# Nanobody mutations against a phage XkdN-like protein

## The starting design

The starting design was a 118-residue nanobody directed at a phage XkdN-like protein from Bacillota, or possibly one domain of it. All structures were computed, as was every judgement of whether a mutation helped, hurt or left binding alone; nothing was measured.

Target sequence: MSLTAFLKENVPNPFDEVNFVVSERFRDENGDPVAWKLRAMNPEKSLLSSDNAMCIDKKGNADFKVSAYYKNIVVNSVVFPNLYDKSLQDSYNVMSPDDLLNVMLNSREFNRLLKKCQEINGLDKDFDILKDEVKN

Starting nanobody sequence: QVQLQESGGGLVQAGGSLRLSCAGSGRTSSILLMAWFRQAPGKEREFVSSIIWALGDTVYRDSVKGRFTIARDNAANAVYLQMNSLKPEDTAVYYCAAILNDNDPWYWGQGTQVTVSS

Predicted structure:
Amino acid sequence: MSLTAFLKENVPNPFDEVNFVVSERFRDENGDPVAWKLRAMNPEKSLLSSDNAMCIDKKGNADFKVSAYYKNIVVNSVVFPNLYDKSLQDSYNVMSPDDLLNVMLNSREFNRLLKKCQEINGLDKDFDILKDEVKN
Amino acid sequence: QVQLQESGGGLVQAGGSLRLSCAGSGRTSSILLMAWFRQAPGKEREFVSSIIWALGDTVYRDSVKGRFTIARDNAANAVYLQMNSLKPEDTAVYYCAAILNDNDPWYWGQGTQVTVSS
């Protein structure tokens, strides 16, 4: 069996950057909208996104914070602008990527970005209906 | 609205294996995450394992890591929990649970009894 099908040069990059205009409020010096650059998460980032959203108390009860999960997905999918950049965070008087998103984007803009991040990561696939086989 | 039905519970000797299954009905297209919890008599219900439905990312309680595996059963469109190397301490009612992408509260199944004898 040849490994040719799996060689990097023969396989499209699964982490290619995707350009997406989140909001026309972000413009360059020519007045043109600047696209954000997004990339699908690798397995480590994907696992961390869910791990960091799972909250387990001392009694073993668990809550999964859906809003935190979605923020983690967005933070881990955005390549540009660099949400960790200190100058960018300072310009909004925040100290984290999560807080930056809260002040840079209104709810509509964030939801557009979130939807795109879900799409590139495969989270937008409909869950197939679990069918109970009818057994007579 | 989602209804969950567990199956596969039973009696097994320590060191043995069981597979639990959970089938969902209703608005299953909105499921973000499926999970298993368990409750032993006189104890609080505790988290066991979860899986992000679309991505397959899993989380496990430390005490079951390496022994239990949660997975989507593509052939049956169900979630299962493979439990290996069972211990008497694993004796509990096991509940399937789900979180939908539009709210935080867990939806719960009816539970299935797992009993591990010495």
């Amino acid at each position: 069996m040849s490994l040719t099908a799996f060689l990097k040069e023969n396989v499209p990059n699964p982490f290619d950057e995707v350009n997406f205009v989140v909001s026309e409020r972000f413009r360059d010096e020519n007045g043109d909208p600047v696209a954000w650059k997004l990339r699908a998460m690798n397995p480590e980032k994907s696992l961390l996104s869910s791990d960091n959203a799972m909250c387990i108390d001392k009694k073993g009860n668990a809550d999964f914070k859906v809003s935190a999960y979605y923020k983690n997905i967005v933070v881990n999918s955005v390549v540009f602008p660099n949400l960790y950049d200190k100058s960018l965070q300072d310009s909004y008087n925040v100290m984290s990527p999560d807080d930056l998103l809260n002040v840079m984007l209104n709810s509509r803009e964030f939801n557009r970005l979130l939807k795109k991040c879900q799409e590139i990561n495969g989270l937008d696939k409909d869950f197939d209906i679990l069918k109970d086989e009818v057994k007579n | 609205q989602v209804q969950l039905q567990e199956s596969g519970g039973g009696l097994v000797q320590a060191g043995g294996s069981l597979r639990l299954s959970c089938a969902g009905s209703g608005r299953t297209s909105s499921i973000l995450l499926m999970a298993w919890f368990r409750q032993a008599p006189g104890k609080e219900r505790e988290f066991v394992s979860s899986i992000i439905w679309a991505l397959g990312d899993t989380v496990y309680r430390d005490s079951v890591k390496g022994r239990f595996t949660i997975a989507r059963d593509n052939a049956a469109n169900a979630v299962y929990l493979q439990m290996n190397s069972l211990k008497p301490e694993d004796t509990a009612v096991y509940y399937c649970a789900a979180i939908l992408n539009d709210n935080d509260p867990w939806y719960w199944g009816q539970g299935t009894q797992v009993t591990v004898s010495s």

Residues are numbered sequentially along each chain, not by an antibody scheme.

The nanobody used its framework as well as its three binding loops, the CDRs. Framework residues Phe37, Glu46 and Phe47 lay against target strands bearing Met54, Ile56, Gly60 and Ala62, and Phe47 made a backbone hydrogen bond with Gly60. In CDR1, Leu32 rested on the target's Val66 and Tyr69, and Leu33 on its Phe64.

In CDR2, Ile52 met the target's Ser50, Phe64 and Tyr69, Trp53 met its Phe127, and Ala54 and Leu55 its Leu123. Asp57 lay against the target's Ser46 and Leu47, hydrogen bonding to the serine. From CDR3, Ile99 touched the target's Phe64, while Asn101 and Trp106 hydrogen bonded to its Tyr70 and Ala62, respectively.

Each trial made one nanobody mutation and was compared with the working design, the best up to that point.

## Trial 1: Val59 to Leu

Changing Val59 to Leu in CDR2 was predicted to strengthen binding. The valine had only grazed the target's Ser50 and Asp51, whereas the leucine settled against its Met54. The extra reach probably let a nonpolar side chain find a nonpolar partner, outweighing the loss of the hydrogen bond from nanobody Asn101 to target Tyr70. Leu59 entered the working design.

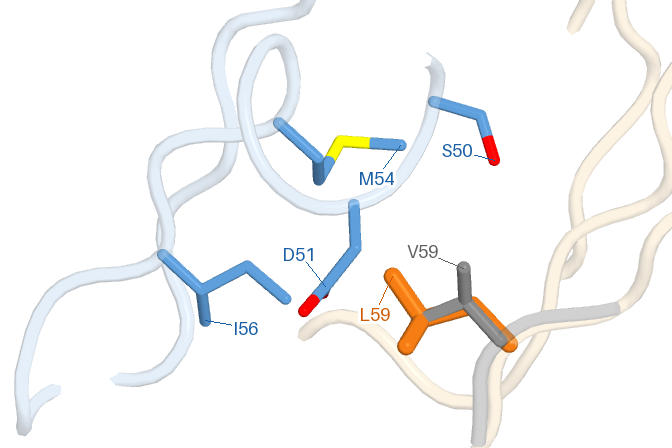
Val59 to Leu beside target Ser50, Asp51, Met54 and Ile56, with the old side chain gray, the new one orange and target residues blue. Throughout, dashed lines are the polar contacts of just the one model drawn; the text goes by what most predictions agree on, which may be fewer bonds.

## Trial 2: Asp57 to Leu

With Asp57 changed to Leu in CDR2, the modelled interaction got much weaker. The aspartate had hydrogen bonded to the target's Ser46 and leaned on its Leu47, but the variant could not be placed reliably on the target. Leucine is similar in size and has no polar side-chain atoms, which suggested that the hydrogen bond mattered. Asp57 stayed.

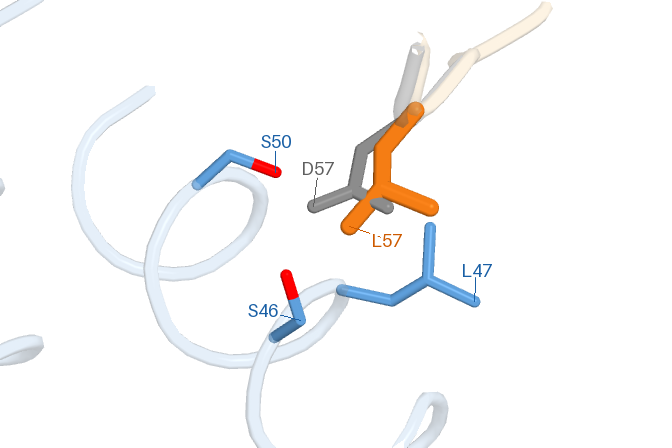
Asp57 to Leu near target Ser46, Leu47 and Ser50, with the variant laid onto the earlier design's pose.

## Trial 3: Thr28 to Tyr

Thr28 to Tyr, in CDR1, had a strongly negative predicted effect. Neither side chain held a consistent contact with the target, and nanobody Asn101 even gained a hydrogen bond to target Tyr70. The contacts did not explain the result, and the mutation was dropped.

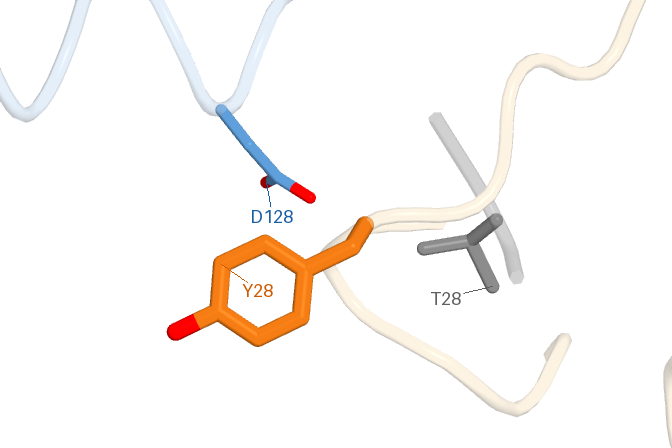
Thr28 to Tyr near target Asp128, with the old binder laid onto the new pose.

## Trial 4: Leu32 to Arg

Replacing Leu32 with Arg in CDR1 was predicted to impair binding severely. The leucine had covered Val66 and Tyr69 on a target helix; with arginine, no dependable binding arrangement emerged. A long, charged side chain was probably a poor substitute on this hydrophobic patch. Leu32 was retained.

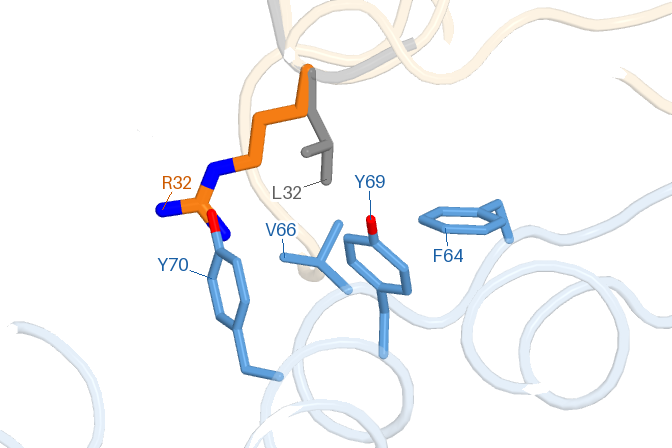
Leu32 to Arg among target Phe64, Val66, Tyr69 and Tyr70, with the variant laid onto the earlier design's pose.

## Trial 5: Ser29 to Thr

Ser29 to Thr, also in CDR1, left the modelled interaction about the same. The serine had brushed the target's Ile129, and the threonine rested against its Asp126. Adding a methyl group while keeping the hydroxyl apparently mattered little at this edge of the interface. The working design kept Ser29.

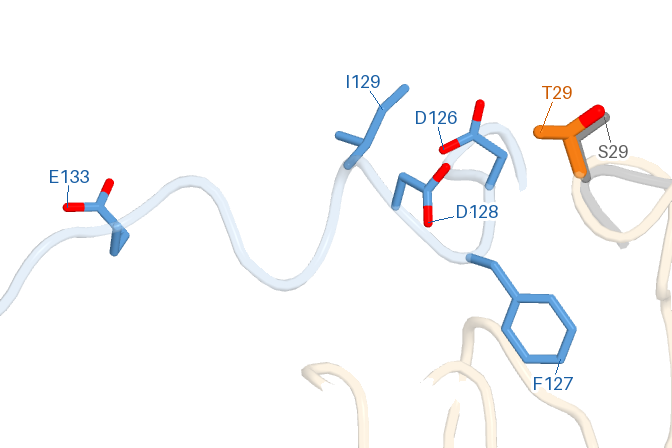
Ser29 to Thr beside the target stretch from Asp126 to Ile129, and target Glu133.

## Trial 6: Ala54 to Phe

The predicted effect of Ala54 to Phe in CDR2 was negative. Alanine had touched the target's Leu123, and phenylalanine extended that contact to Lys125, Phe127 and Leu130. Nanobody Asn101 also gained a hydrogen bond to target Tyr70, and nanobody Asn103 met target Val66, bonding to its backbone. These gains did not account for the decline, although the ring may have been too bulky to fit comfortably. Ala54 remained.

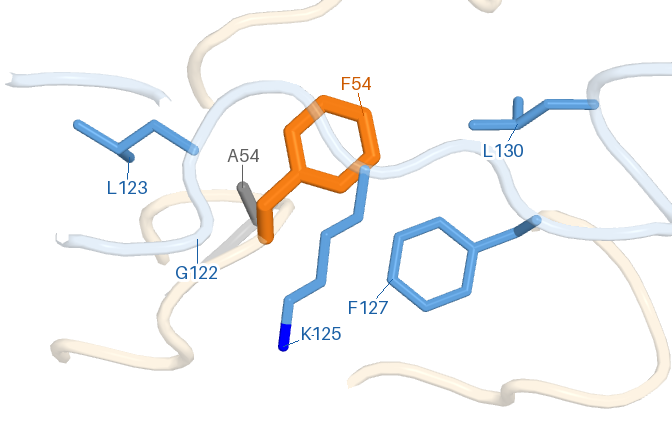
Ala54 to Phe among target Gly122, Leu123, Lys125, Phe127 and Leu130.

## Trial 7: Asp104 to Tyr

Mutating Asp104 to Tyr in CDR3 was predicted to weaken binding. The aspartate had been in marginal contact with the target's Phe64 and Val66, and the tyrosine found no lasting partner. So small a contact change offered little explanation. The mutation was not carried forward.

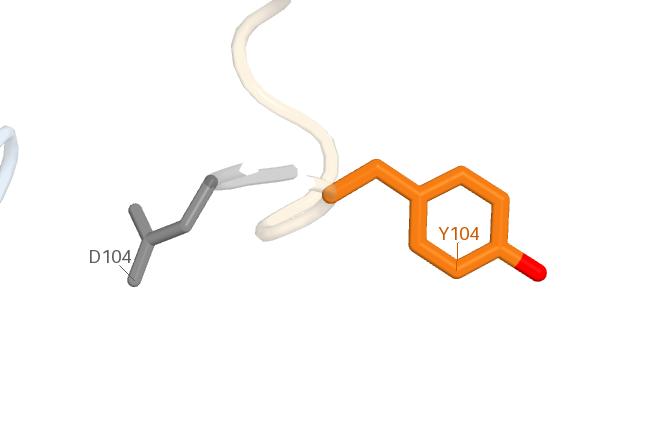
Asp104 to Tyr, with the old binder laid onto the new pose and no target residue close enough to draw.

## Trial 8: Thr58 to Leu

Thr58 to Leu in CDR2 made no clear difference to predicted binding. Both side chains only skimmed the target's Leu47, so the added hydrophobic surface seemed to go unused. Nanobody Asn101 recovered its backbone hydrogen bond to target Tyr70, without evident benefit. Thr58 was left in place.

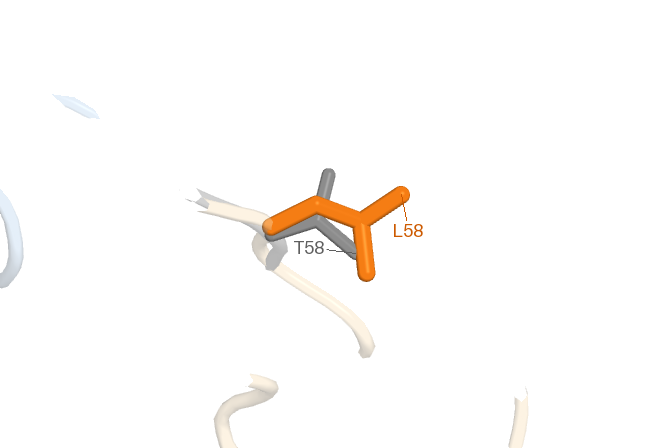
Thr58 to Leu, with no target residue near enough to be shown.

## Trial 9: Leu32 to Ser

When Leu32 became Ser, the modelled interaction got far weaker. The variant had no trustworthy placement, where leucine had sat on the target's Val66 and Tyr69. Small, neutral serine and large, charged arginine had now both fared badly, pointing to lost hydrophobic packing as the common cause. The working design was unchanged.

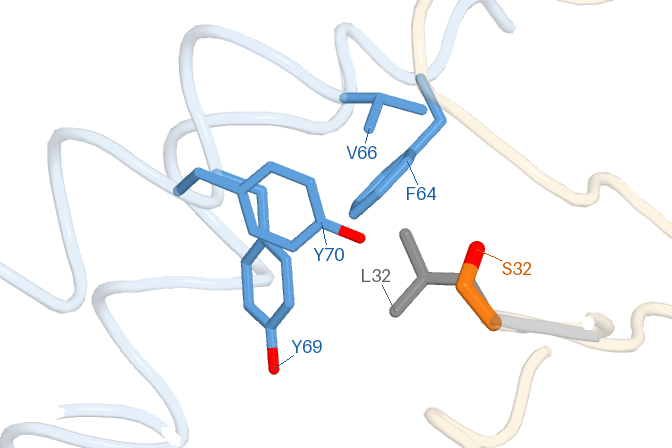
Leu32 to Ser near target Phe64, Val66, Tyr69 and Tyr70, with the variant laid onto the earlier design's pose.

## Trial 10: Asp57 to Ile

Asp57 to Ile was predicted to weaken binding sharply. As with leucine, the position of the nanobody on the target became uncertain. Isoleucine branches differently but is equally unable to replace the hydrogen bond to the target's Ser46, so missing polarity seemed a likelier cause than shape. The aspartate was kept.

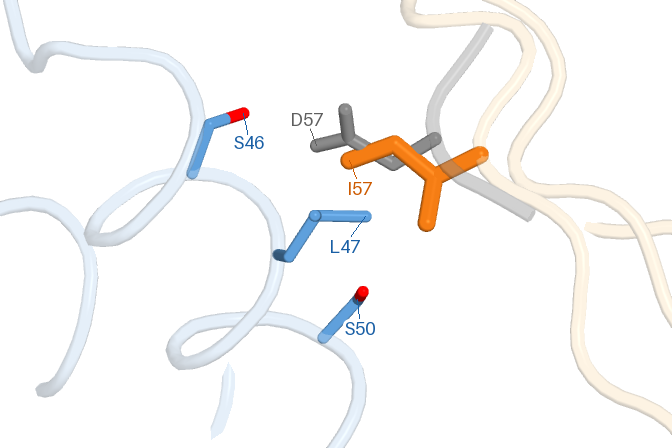
Asp57 to Ile beside target Ser46, Leu47 and Ser50.

## Trial 11: Trp53 to Ile

Swapping Trp53 for Ile in CDR2 was predicted to improve binding. The tryptophan had touched the target's Phe127 at the start but had no consistent contact in the working design. Isoleucine packed against that ring, and so now did nanobody Met34, while framework residues Arg72 and Asn74 reached the target's Leu130 and Val134, respectively. The smaller hydrophobic side chain may have let this part of the target draw closer. Ile53 joined Leu59 in the working design.

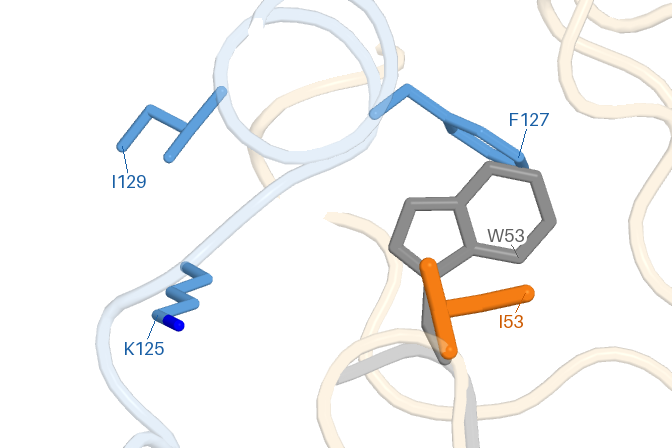
Trp53 to Ile near target Lys125, Phe127 and Ile129.

## Trial 12: Asp57 to Ser

Asp57 to Ser had a negative predicted effect. The serine made no hydrogen bond to the target's Ser46 and only grazed its Leu47 and Ser50. Elsewhere, nanobody Phe47 lost contact with target Met54, and nanobody Ile52 with target Tyr69. Polarity alone was apparently not enough, and the site seemed to need the reach or charge of the carboxylate. Asp57 again stayed.

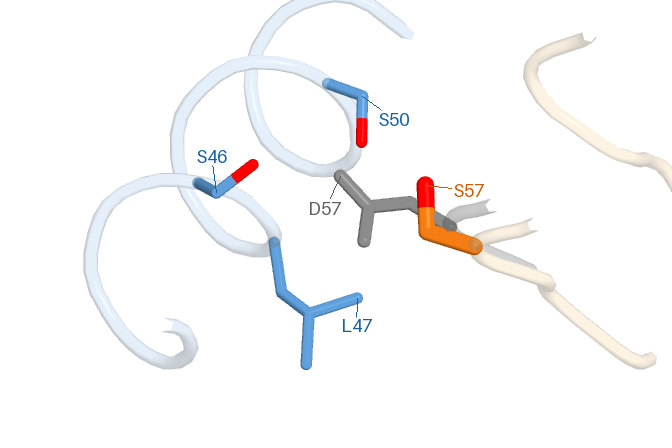
Asp57 to Ser alongside target Ser46, Leu47 and Ser50.

## Trial 13: Leu55 to Asn

After Leu55 was changed to Asn in CDR2, the modelled interaction got stronger. Asparagine preserved the leucine's contact with the target's Leu123 and added a hydrogen bond to its Ser46. Nanobody Asp57 no longer packed against Ser46 but still hydrogen bonded to it, and nanobody Asn74 lost touch with target Val134. An amide of roughly leucine's size probably suited this boundary between polar and nonpolar surface. Asn55 was added to the working design.

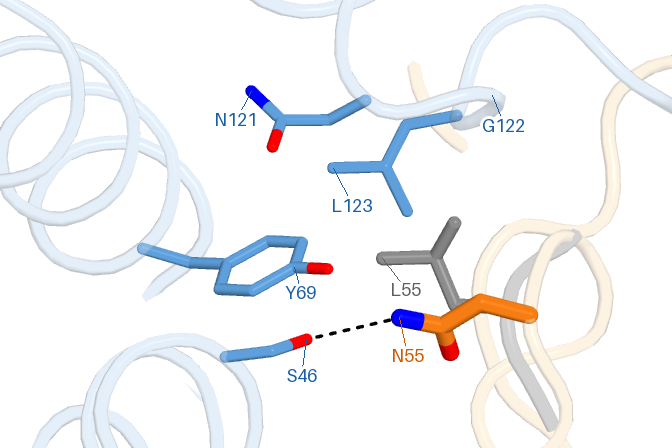
Leu55 to Asn among target Ser46, Tyr69, Asn121, Gly122 and Leu123.

## Trial 14: Asp57 to Leu

Tried with Ile53 and Asn55 present, Asp57 to Leu was predicted to impair binding greatly. The aspartate had been bonded to the target's Ser46 and in contact with its Leu47, and without it no reliable complex was obtained. The new bond from Asn55 to the same serine apparently could not compensate. The mutation was set aside.

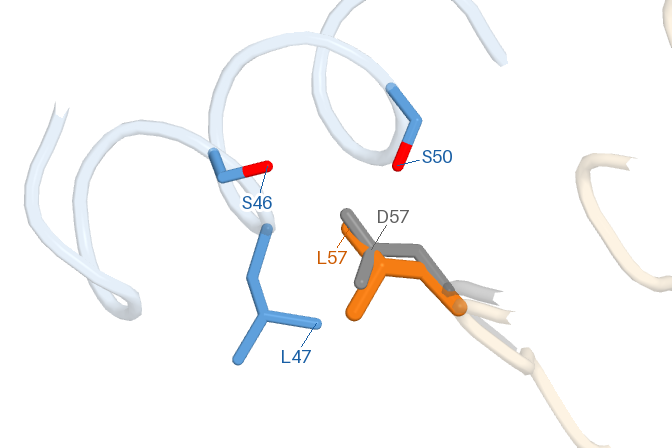
Asp57 to Leu next to target Ser46, Leu47 and Ser50.

## Trial 15: Leu32 to Ser

The predicted effect of Leu32 to Ser in the updated working design was strongly negative. Leucine had still rested on the target's Val66 and Tyr69, and the serine variant once more lacked a convincing placement. The gains in CDR2 did not seem to have made that packing dispensable, so Leu32 was retained.

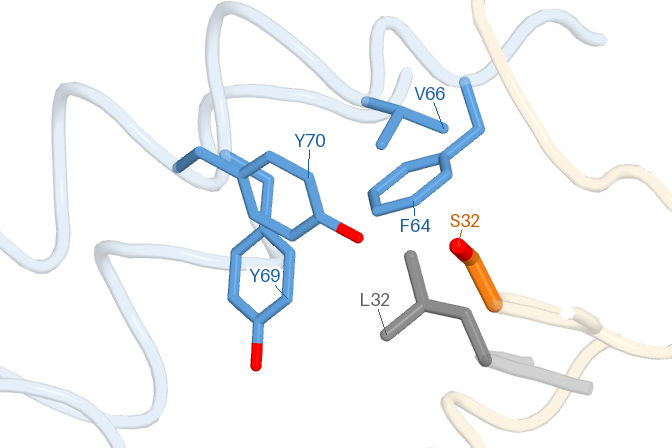
Leu32 to Ser beside target Phe64, Val66, Tyr69 and Tyr70.

## The final design

The best design overall carried Trp53 to Ile, Leu55 to Asn and Val59 to Leu, all in CDR2. It was predicted to bind far more strongly than the starting nanobody, and its interface was modelled with confidence.

Final nanobody sequence: QVQLQESGGGLVQAGGSLRLSCAGSGRTSSILLMAWFRQAPGKEREFVSSIIIANGDTLYRDSVKGRFTIARDNAANAVYLQMNSLKPEDTAVYYCAAILNDNDPWYWGQGTQVTVSS

In this model, the target's Phe127 was met by nanobody Ile31, Met34, Ile53 and Asn77. Framework residue Glu44 also formed a salt bridge with target Lys59 and a hydrogen bond with target Asn61.

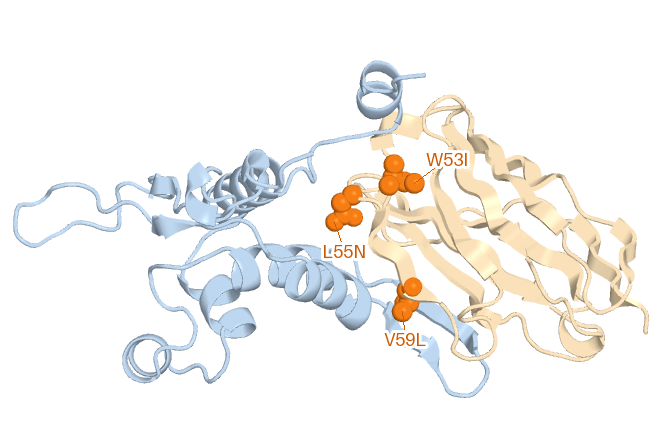
The whole final complex, with the target pale blue, the nanobody pale orange and the side chains that differ from the start as orange spheres.

## What this target wants from a binder

The predictions favored keeping two nanobody residues above all: hydrophobic Leu32 on the target's Val66 and Tyr69, and Asp57 hydrogen bonded to its Ser46. They also favored an amide at nanobody position 55 for that same serine, and medium-sized aliphatic side chains at positions 53 and 59, facing target Phe127 and Met54. Nanobody Leu33, Phe37, Phe47, Ile99 and Trp106 covered the target's strands, though their importance was not tested by mutation.

The predictions disfavored polar or charged replacements at nanobody position 32, and hydrophobic or shorter ones at 57. Large aromatic rings were best avoided at positions 28, 53, 54 and 104, even where they added contacts. The computed gains came from side chains matched in size and polarity to the nearby target surface.